Biochemist: Which surface does the binder cover? The target is DNA polymerase subunit beta from an Acidobacteriota bacterium, possibly just one domain, and the binder is a nanobody.

Target sequence: MDALPPLIAGKLPEVRALCEKYHVKRLGVFGSVAKGTFDPERSDIDFVVEFDEDPTNTRYGWGGRLLAILSDLENVFGRKVDVVERRAIENPYFHQVLALTERPVYERTRAA

Starting nanobody: EVQLVESGGGLVQAGGSLRLSCVASGITISHNMLAWYRQPPGNERDWVATILYGRTDYADSVKGRFTVSRDNAKNTLYLQMNSLEPEDTATYYCWDKNNRIWGQGTLVTVSS

Structural biologist: The patch to watch spans helical segments, a strand and nearby loops. All the structures and binding effects here, however believable, are computed and not measured. Numbering runs sequentially along each chain, without an antibody scheme.

Biochemist: The first round is R100S, in the binder's CDR3 loop. What does it do to binding?

Structural biologist: The starting nanobody has no reliable placement on the target, so Arg100 has no assignable partners. The edit weakens predicted binding. The variant can't be placed either, which leaves the cause unclear.

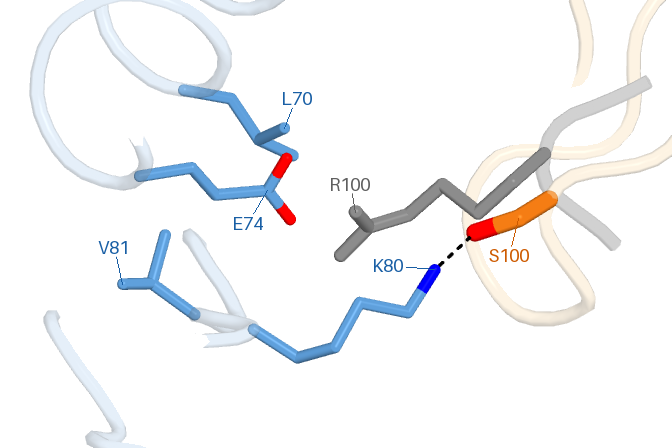
R100S, with the old side chain gray, the new one orange, and target Leu70, Glu74, Lys80 and Val81 blue. Dashes in these pictures mark polar contacts in a single prediction; the text counts only contacts that most of the models share.

Biochemist: What would you expect from D57E, in CDR2?

Structural biologist: Asp57's contacts are equally uncertain. Expect weaker binding, probably. Glutamate keeps the charge and adds reach, but no dependable complex emerges to explain the loss.

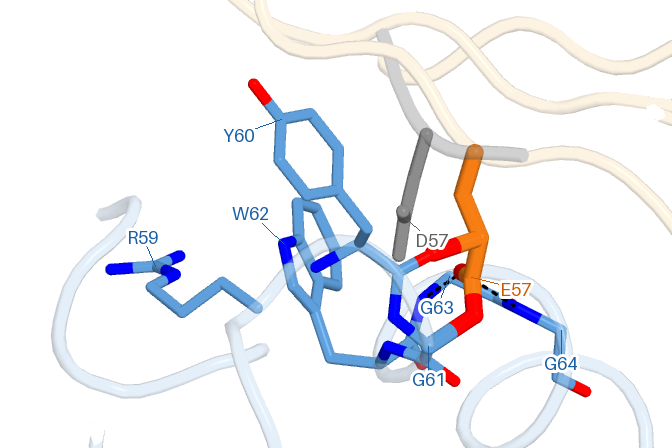
D57E beside target residues Arg59 through Gly64.

Biochemist: Is the effect of R55W on affinity positive, negative or null?

Structural biologist: Arg55 is also in CDR2, its partners unresolved. The predicted effect is negative. An aromatic ring replaces a positive charge, but with the docking still unsettled I can't tie that to a contact.

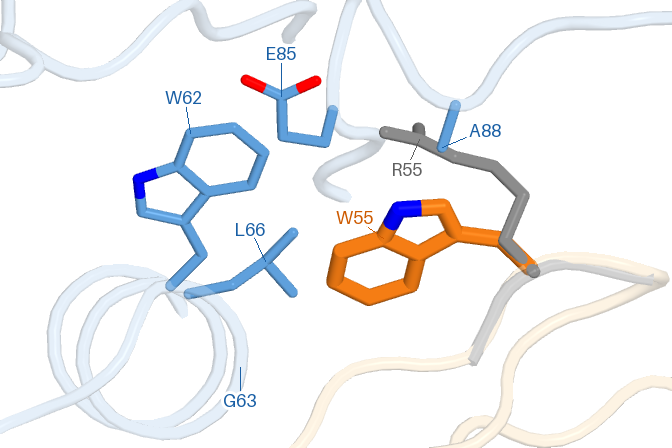
R55W near target Trp62, Glu85 and Ala88, with the old binder laid onto the new pose.

Biochemist: Does T50V enhance binding?

Structural biologist: Thr50, in CDR2, has no trustworthy contacts to compare. Yes, predicted binding improves, and the nanobody now takes a definite position, with Val50 against target Gly63 and Leu67. Swapping a hydroxyl for a methyl keeps the branched shape and probably suits that nonpolar helix surface. This becomes the template, the design that further edits build on.

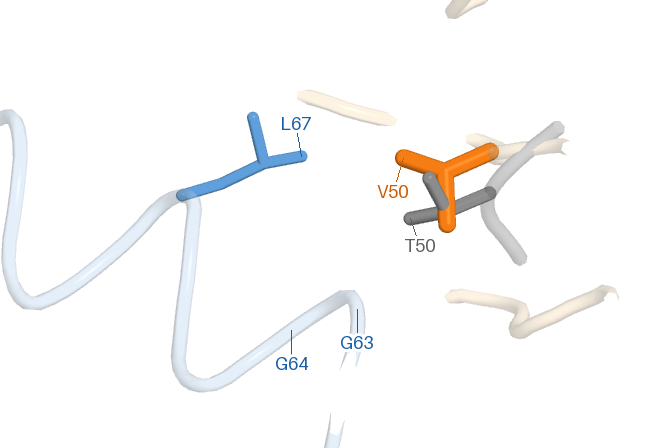
T50V with target Gly63, Gly64 and Leu67.

Biochemist: What does D57Q do on that template?

Structural biologist: Binder Asp57 now hydrogen-bonds to the backbone of target Gly63 and Gly64, and rests against Gly63. The edit weakens modelled binding, and the placement becomes uncertain again. Backbone NH groups at the start of a helix often welcome a short acceptor like aspartate, so glutamine may be too long.

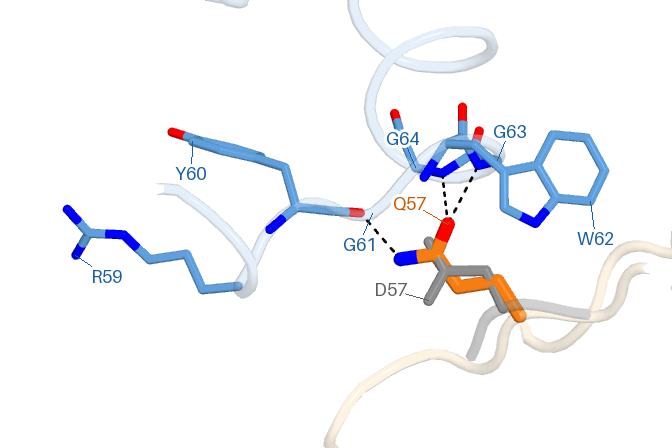
D57Q with target Trp62, Gly63 and Gly64.

Biochemist: What should I expect from D57L?

Structural biologist: It replaces the same aspartate at the target's glycine pair. Expect much weaker binding. No convincing arrangement remains, plausibly because leucine, though similarly branched, has no side-chain oxygen to accept a hydrogen bond.

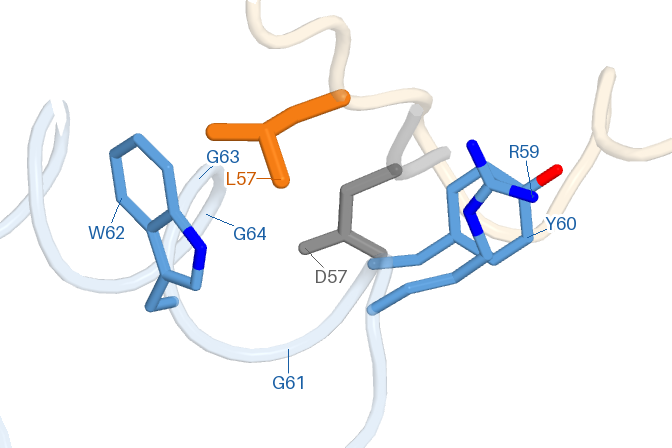
D57L alongside the target stretch from Arg59 to Gly64.

Biochemist: And D57I: positive, negative or null?

Structural biologist: Again the bonds to target Gly63 and Gly64 are at stake. The prediction is strongly negative, with no settled complex. Isoleucine would put branched hydrocarbon against polar backbone, probably leaving it without a partner.

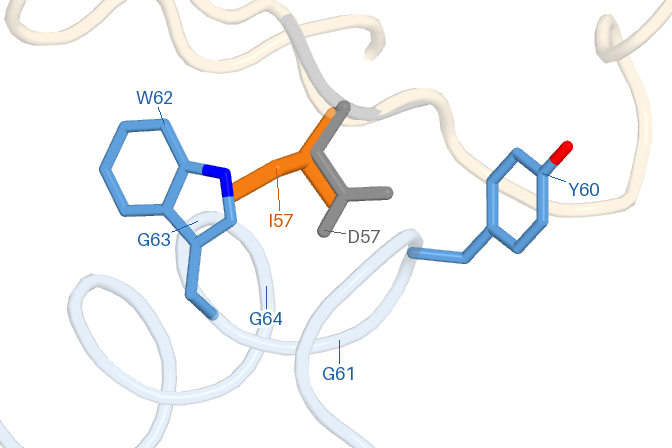
D57I laid onto the earlier design's pose, near target Trp62, Gly63 and Gly64.

Biochemist: Does D57S enhance binding?

Structural biologist: Compared with aspartate holding both glycines, no: predicted binding is about the same. Ser57 hydrogen-bonds to the target's Gly63 backbone and touches Trp62, while binder Tyr37 and Trp47 gain contacts with target Leu67 and Gly63, respectively. A short hydrogen-bonding side chain seems to matter more than charge. The template keeps aspartate.

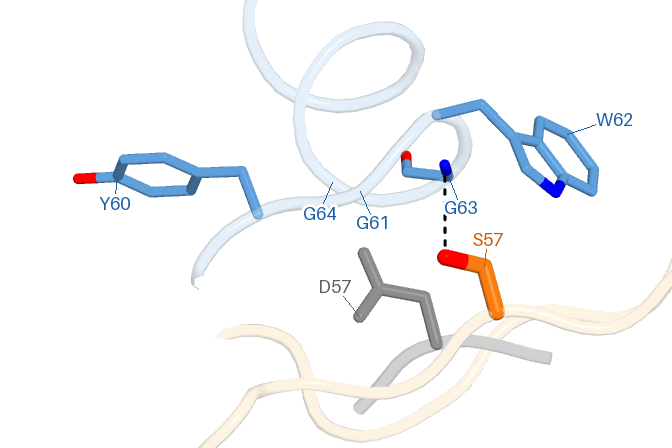
D57S with target residues Tyr60 through Gly64.

Biochemist: What does D57R do to binding?

Structural biologist: It reverses the charge facing that same glycine backbone. Predicted binding falls sharply, and the nanobody loses its defined position. Arginine is probably too long, and positive charge generally suits the start of a helix poorly.

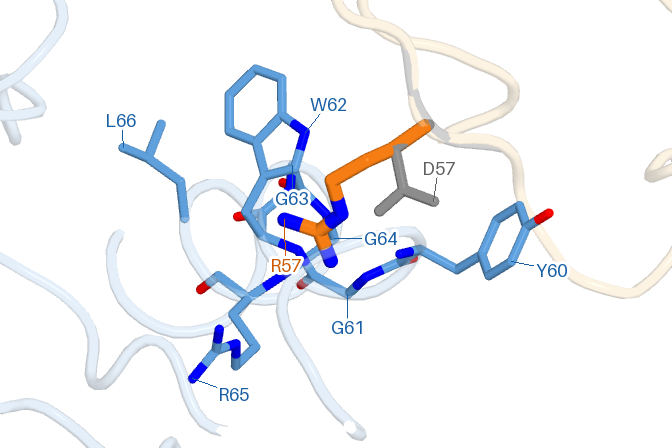
D57R laid onto the earlier design's pose, beside target Tyr60 through Leu66.

Biochemist: What would you expect from Y53L?

Structural biologist: Tyr53, in CDR2, leans on target Glu90. Expect stronger binding, probably. Yet Leu53 finds no consistent partner, and binder Arg55 comes close to the similarly charged target Arg87, so the contacts don't explain the gain. Shedding a bulky ring may help the loop settle. The template is now T50V+Y53L.

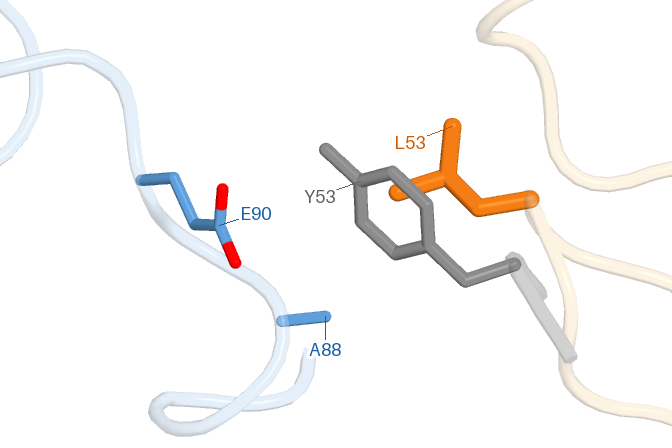
Y53L near target Ala88 and Glu90.

Biochemist: Is R55G positive, negative or null for affinity?

Structural biologist: Binder Arg55 lies against target Trp62 and forms a salt bridge with Glu85, though it is near Arg87. The computed effect is strongly negative, and the variant has no reliable docking. Losing the bridge and packing probably outweighs any relief from repulsion, and glycine may also loosen the loop.

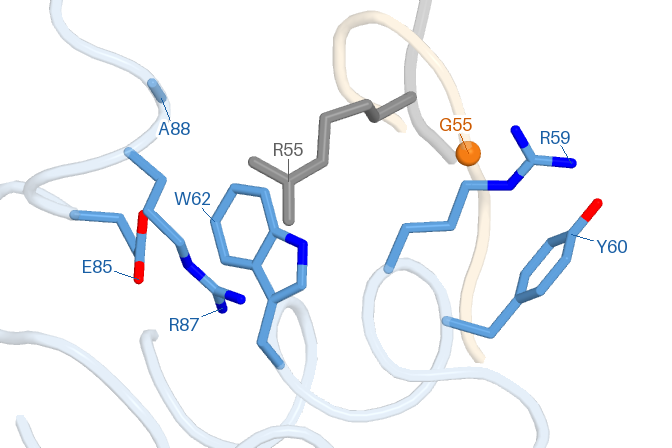
R55G with target Trp62, Glu85 and Arg87.

Biochemist: Does K97W, in CDR3, enhance binding?

Structural biologist: Lys97 touches target Leu66 and Leu70, pairs with Asp82 and hydrogen-bonds to the Val83 backbone. No, predicted binding is much reduced. The complex becomes too uncertain to assign contacts. Tryptophan removes the charge, and its rigid rings may not fit where a flexible lysine does.

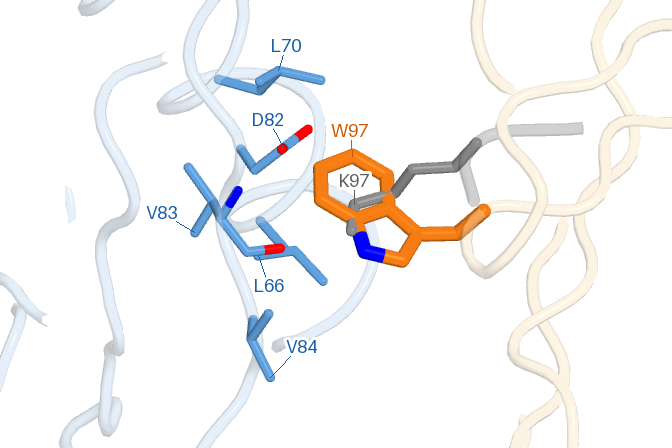
K97W among target Leu66, Leu70, Asp82 and Val83.

Biochemist: What does L52Q do?

Structural biologist: Leu52, in CDR2, contacts target Trp62. The edit greatly strengthens predicted binding. Gln52 keeps that contact, adds Val84, and hydrogen-bonds to the backbone of Val83 and Glu85. Its amide can both donate and accept, which probably suits the exposed edge of this strand.

Elsewhere, binder Leu53 settles against target Ala88 and Ile89, binder Trp47 meets Gly63, and Arg55's close charge encounter with Arg87 disappears. Binder Met33 and Asp57 give up contacts with target Trp62 and Gly61, respectively. L52Q joins the template.

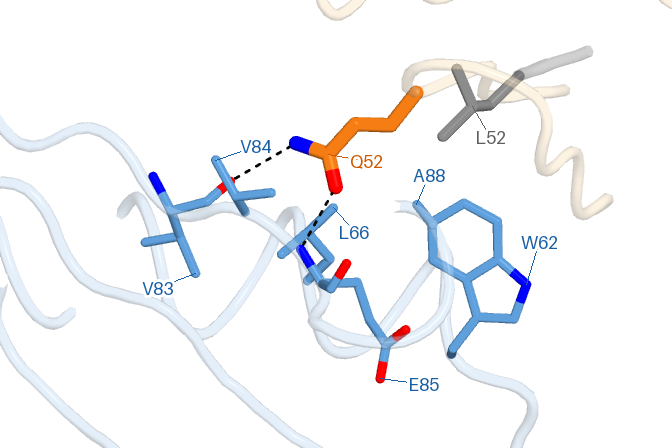
L52Q with target Trp62, Val83, Val84 and Glu85.

Biochemist: What would you expect if K97V is applied now?

Structural biologist: In this template, Lys97 bridges to target Glu74 and Asp82, bonds to the Val81 backbone and touches Leu70. Expect roughly unchanged binding. Val97 only grazes Leu67 and Leu70, but binder Tyr37 gains packing with Leu67, and the backbone of binder Asn98 bonds to target Lys80. These may compensate. Tryptophan's trouble may therefore be bulk more than lost charge, although the templates differ. Lysine stays.

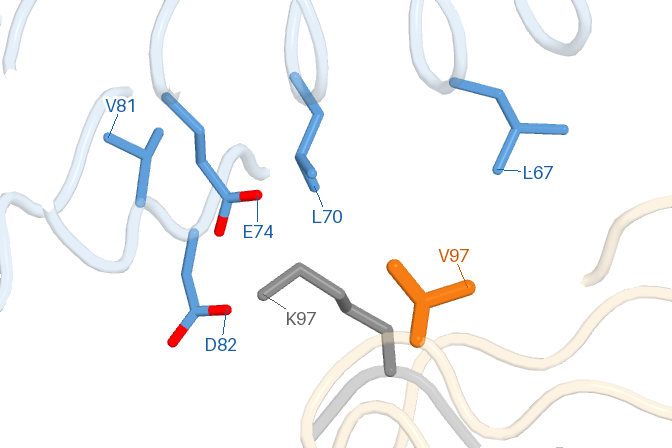
K97V with target Leu67, Leu70, Glu74 and Asp82.

Biochemist: Is the effect of L53G positive, negative or null?

Structural biologist: Leu53 sits against target Ala88 and Ile89. The predicted effect is negative. Gly53 merely brushes Ala88 and Glu90. Binder Gln52 gains Ala88 and the binder's Gly54 backbone bonds to Glu90, but Gln52 loses its Val83 bond and Val84 packing. Binder Lys97 also loses Glu74, and Arg55 again approaches Arg87's charge. Leucine may help hold the loop in register, and the template retains it.

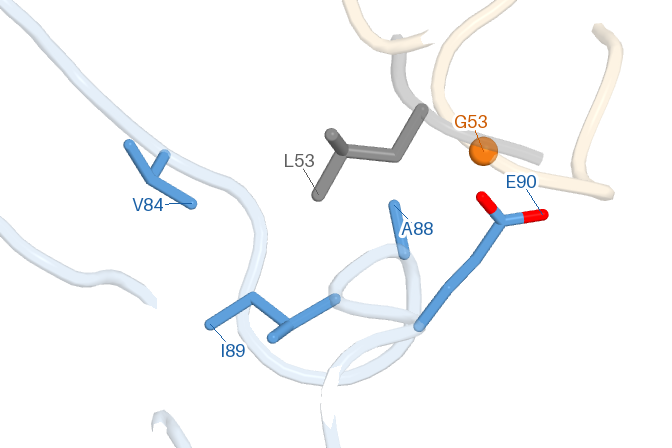
L53G near target Val84, Ala88, Ile89 and Glu90.

Biochemist: Does L53W enhance binding?

Structural biologist: It replaces the same leucine on Ala88 and Ile89. No, modelled binding is far weaker. Trp53 keeps both partners and reaches target Val84, Glu90 and Phe94. Binder Gln52, Gly54 and Asp57 also gain contacts, with Ala88, Glu90 and Gly61, respectively. However, Val50 loses target Leu67, Gln52 loses its Val83 bond, and Lys97 loses its Glu74 bridge. The large ring probably makes room for itself by displacing better interactions.

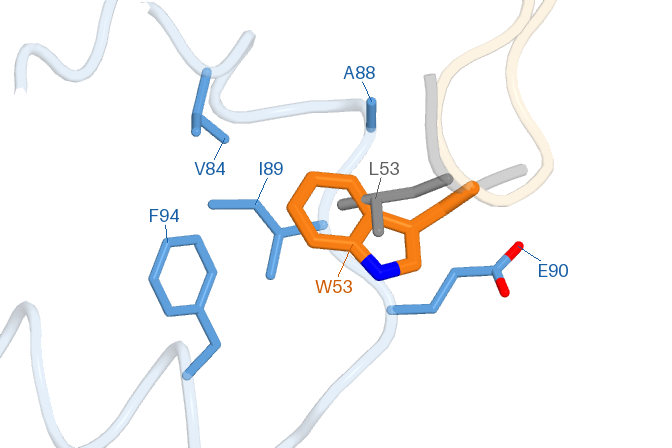
L53W with target Val84, Ala88, Ile89, Glu90 and Phe94.

Biochemist: Which design comes out best overall?

Structural biologist: T50V+L52Q+Y53L, which is predicted to bind far better than the start and has a confidently modelled interface.

Its sequence: EVQLVESGGGLVQAGGSLRLSCVASGITISHNMLAWYRQPPGNERDWVAVIQLGRTDYADSVKGRFTVSRDNAKNTLYLQMNSLEPEDTATYYCWDKNNRIWGQGTLVTVSS

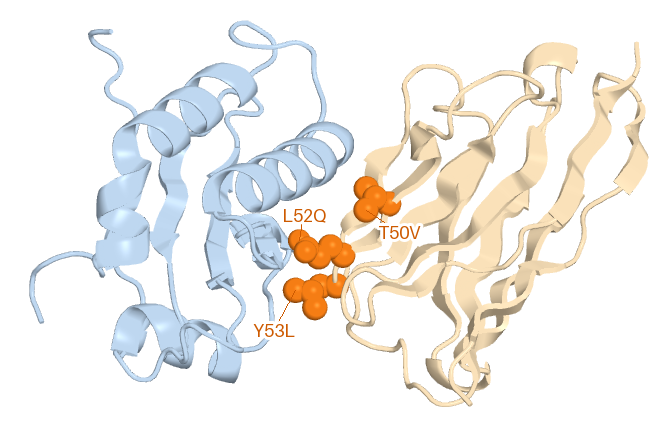
The whole final complex, with the target pale blue, the binder pale orange, and side chains that differ from the start as orange spheres.

Biochemist: So what does this target want from a binder?

Structural biologist: The predictions favor a closely fitted CDR2. That means a small nonpolar valine at 50 for target Gly63 and Leu67, glutamine at 52 for the strand backbone, and a medium-sized leucine at 53 for Ala88 and Ile89. Arginine at 55 covers target Trp62 and bridges to Glu53 and Glu85. Position 57 does best with a short hydrogen-bonding residue, aspartate or serine, at the backbone around Gly63.

Around these, binder Met33, Trp47 and Trp95 gather on target Leu67, though no edit tests them. In CDR3, Lys97 and Arg100 pair with target Glu74 and Asp82, and Arg100 also reaches Asp44, despite lying near Lys80. Valine serves about equally well at 97.

The predictions argue against long or hydrophobic side chains at 57, glycine or large aromatics at 53, tryptophan at 97, and giving up the arginine at 55 or, less certainly, at 100. They favor preserving the hydrogen bonds to the target's backbone over adding bulk just to touch more surface.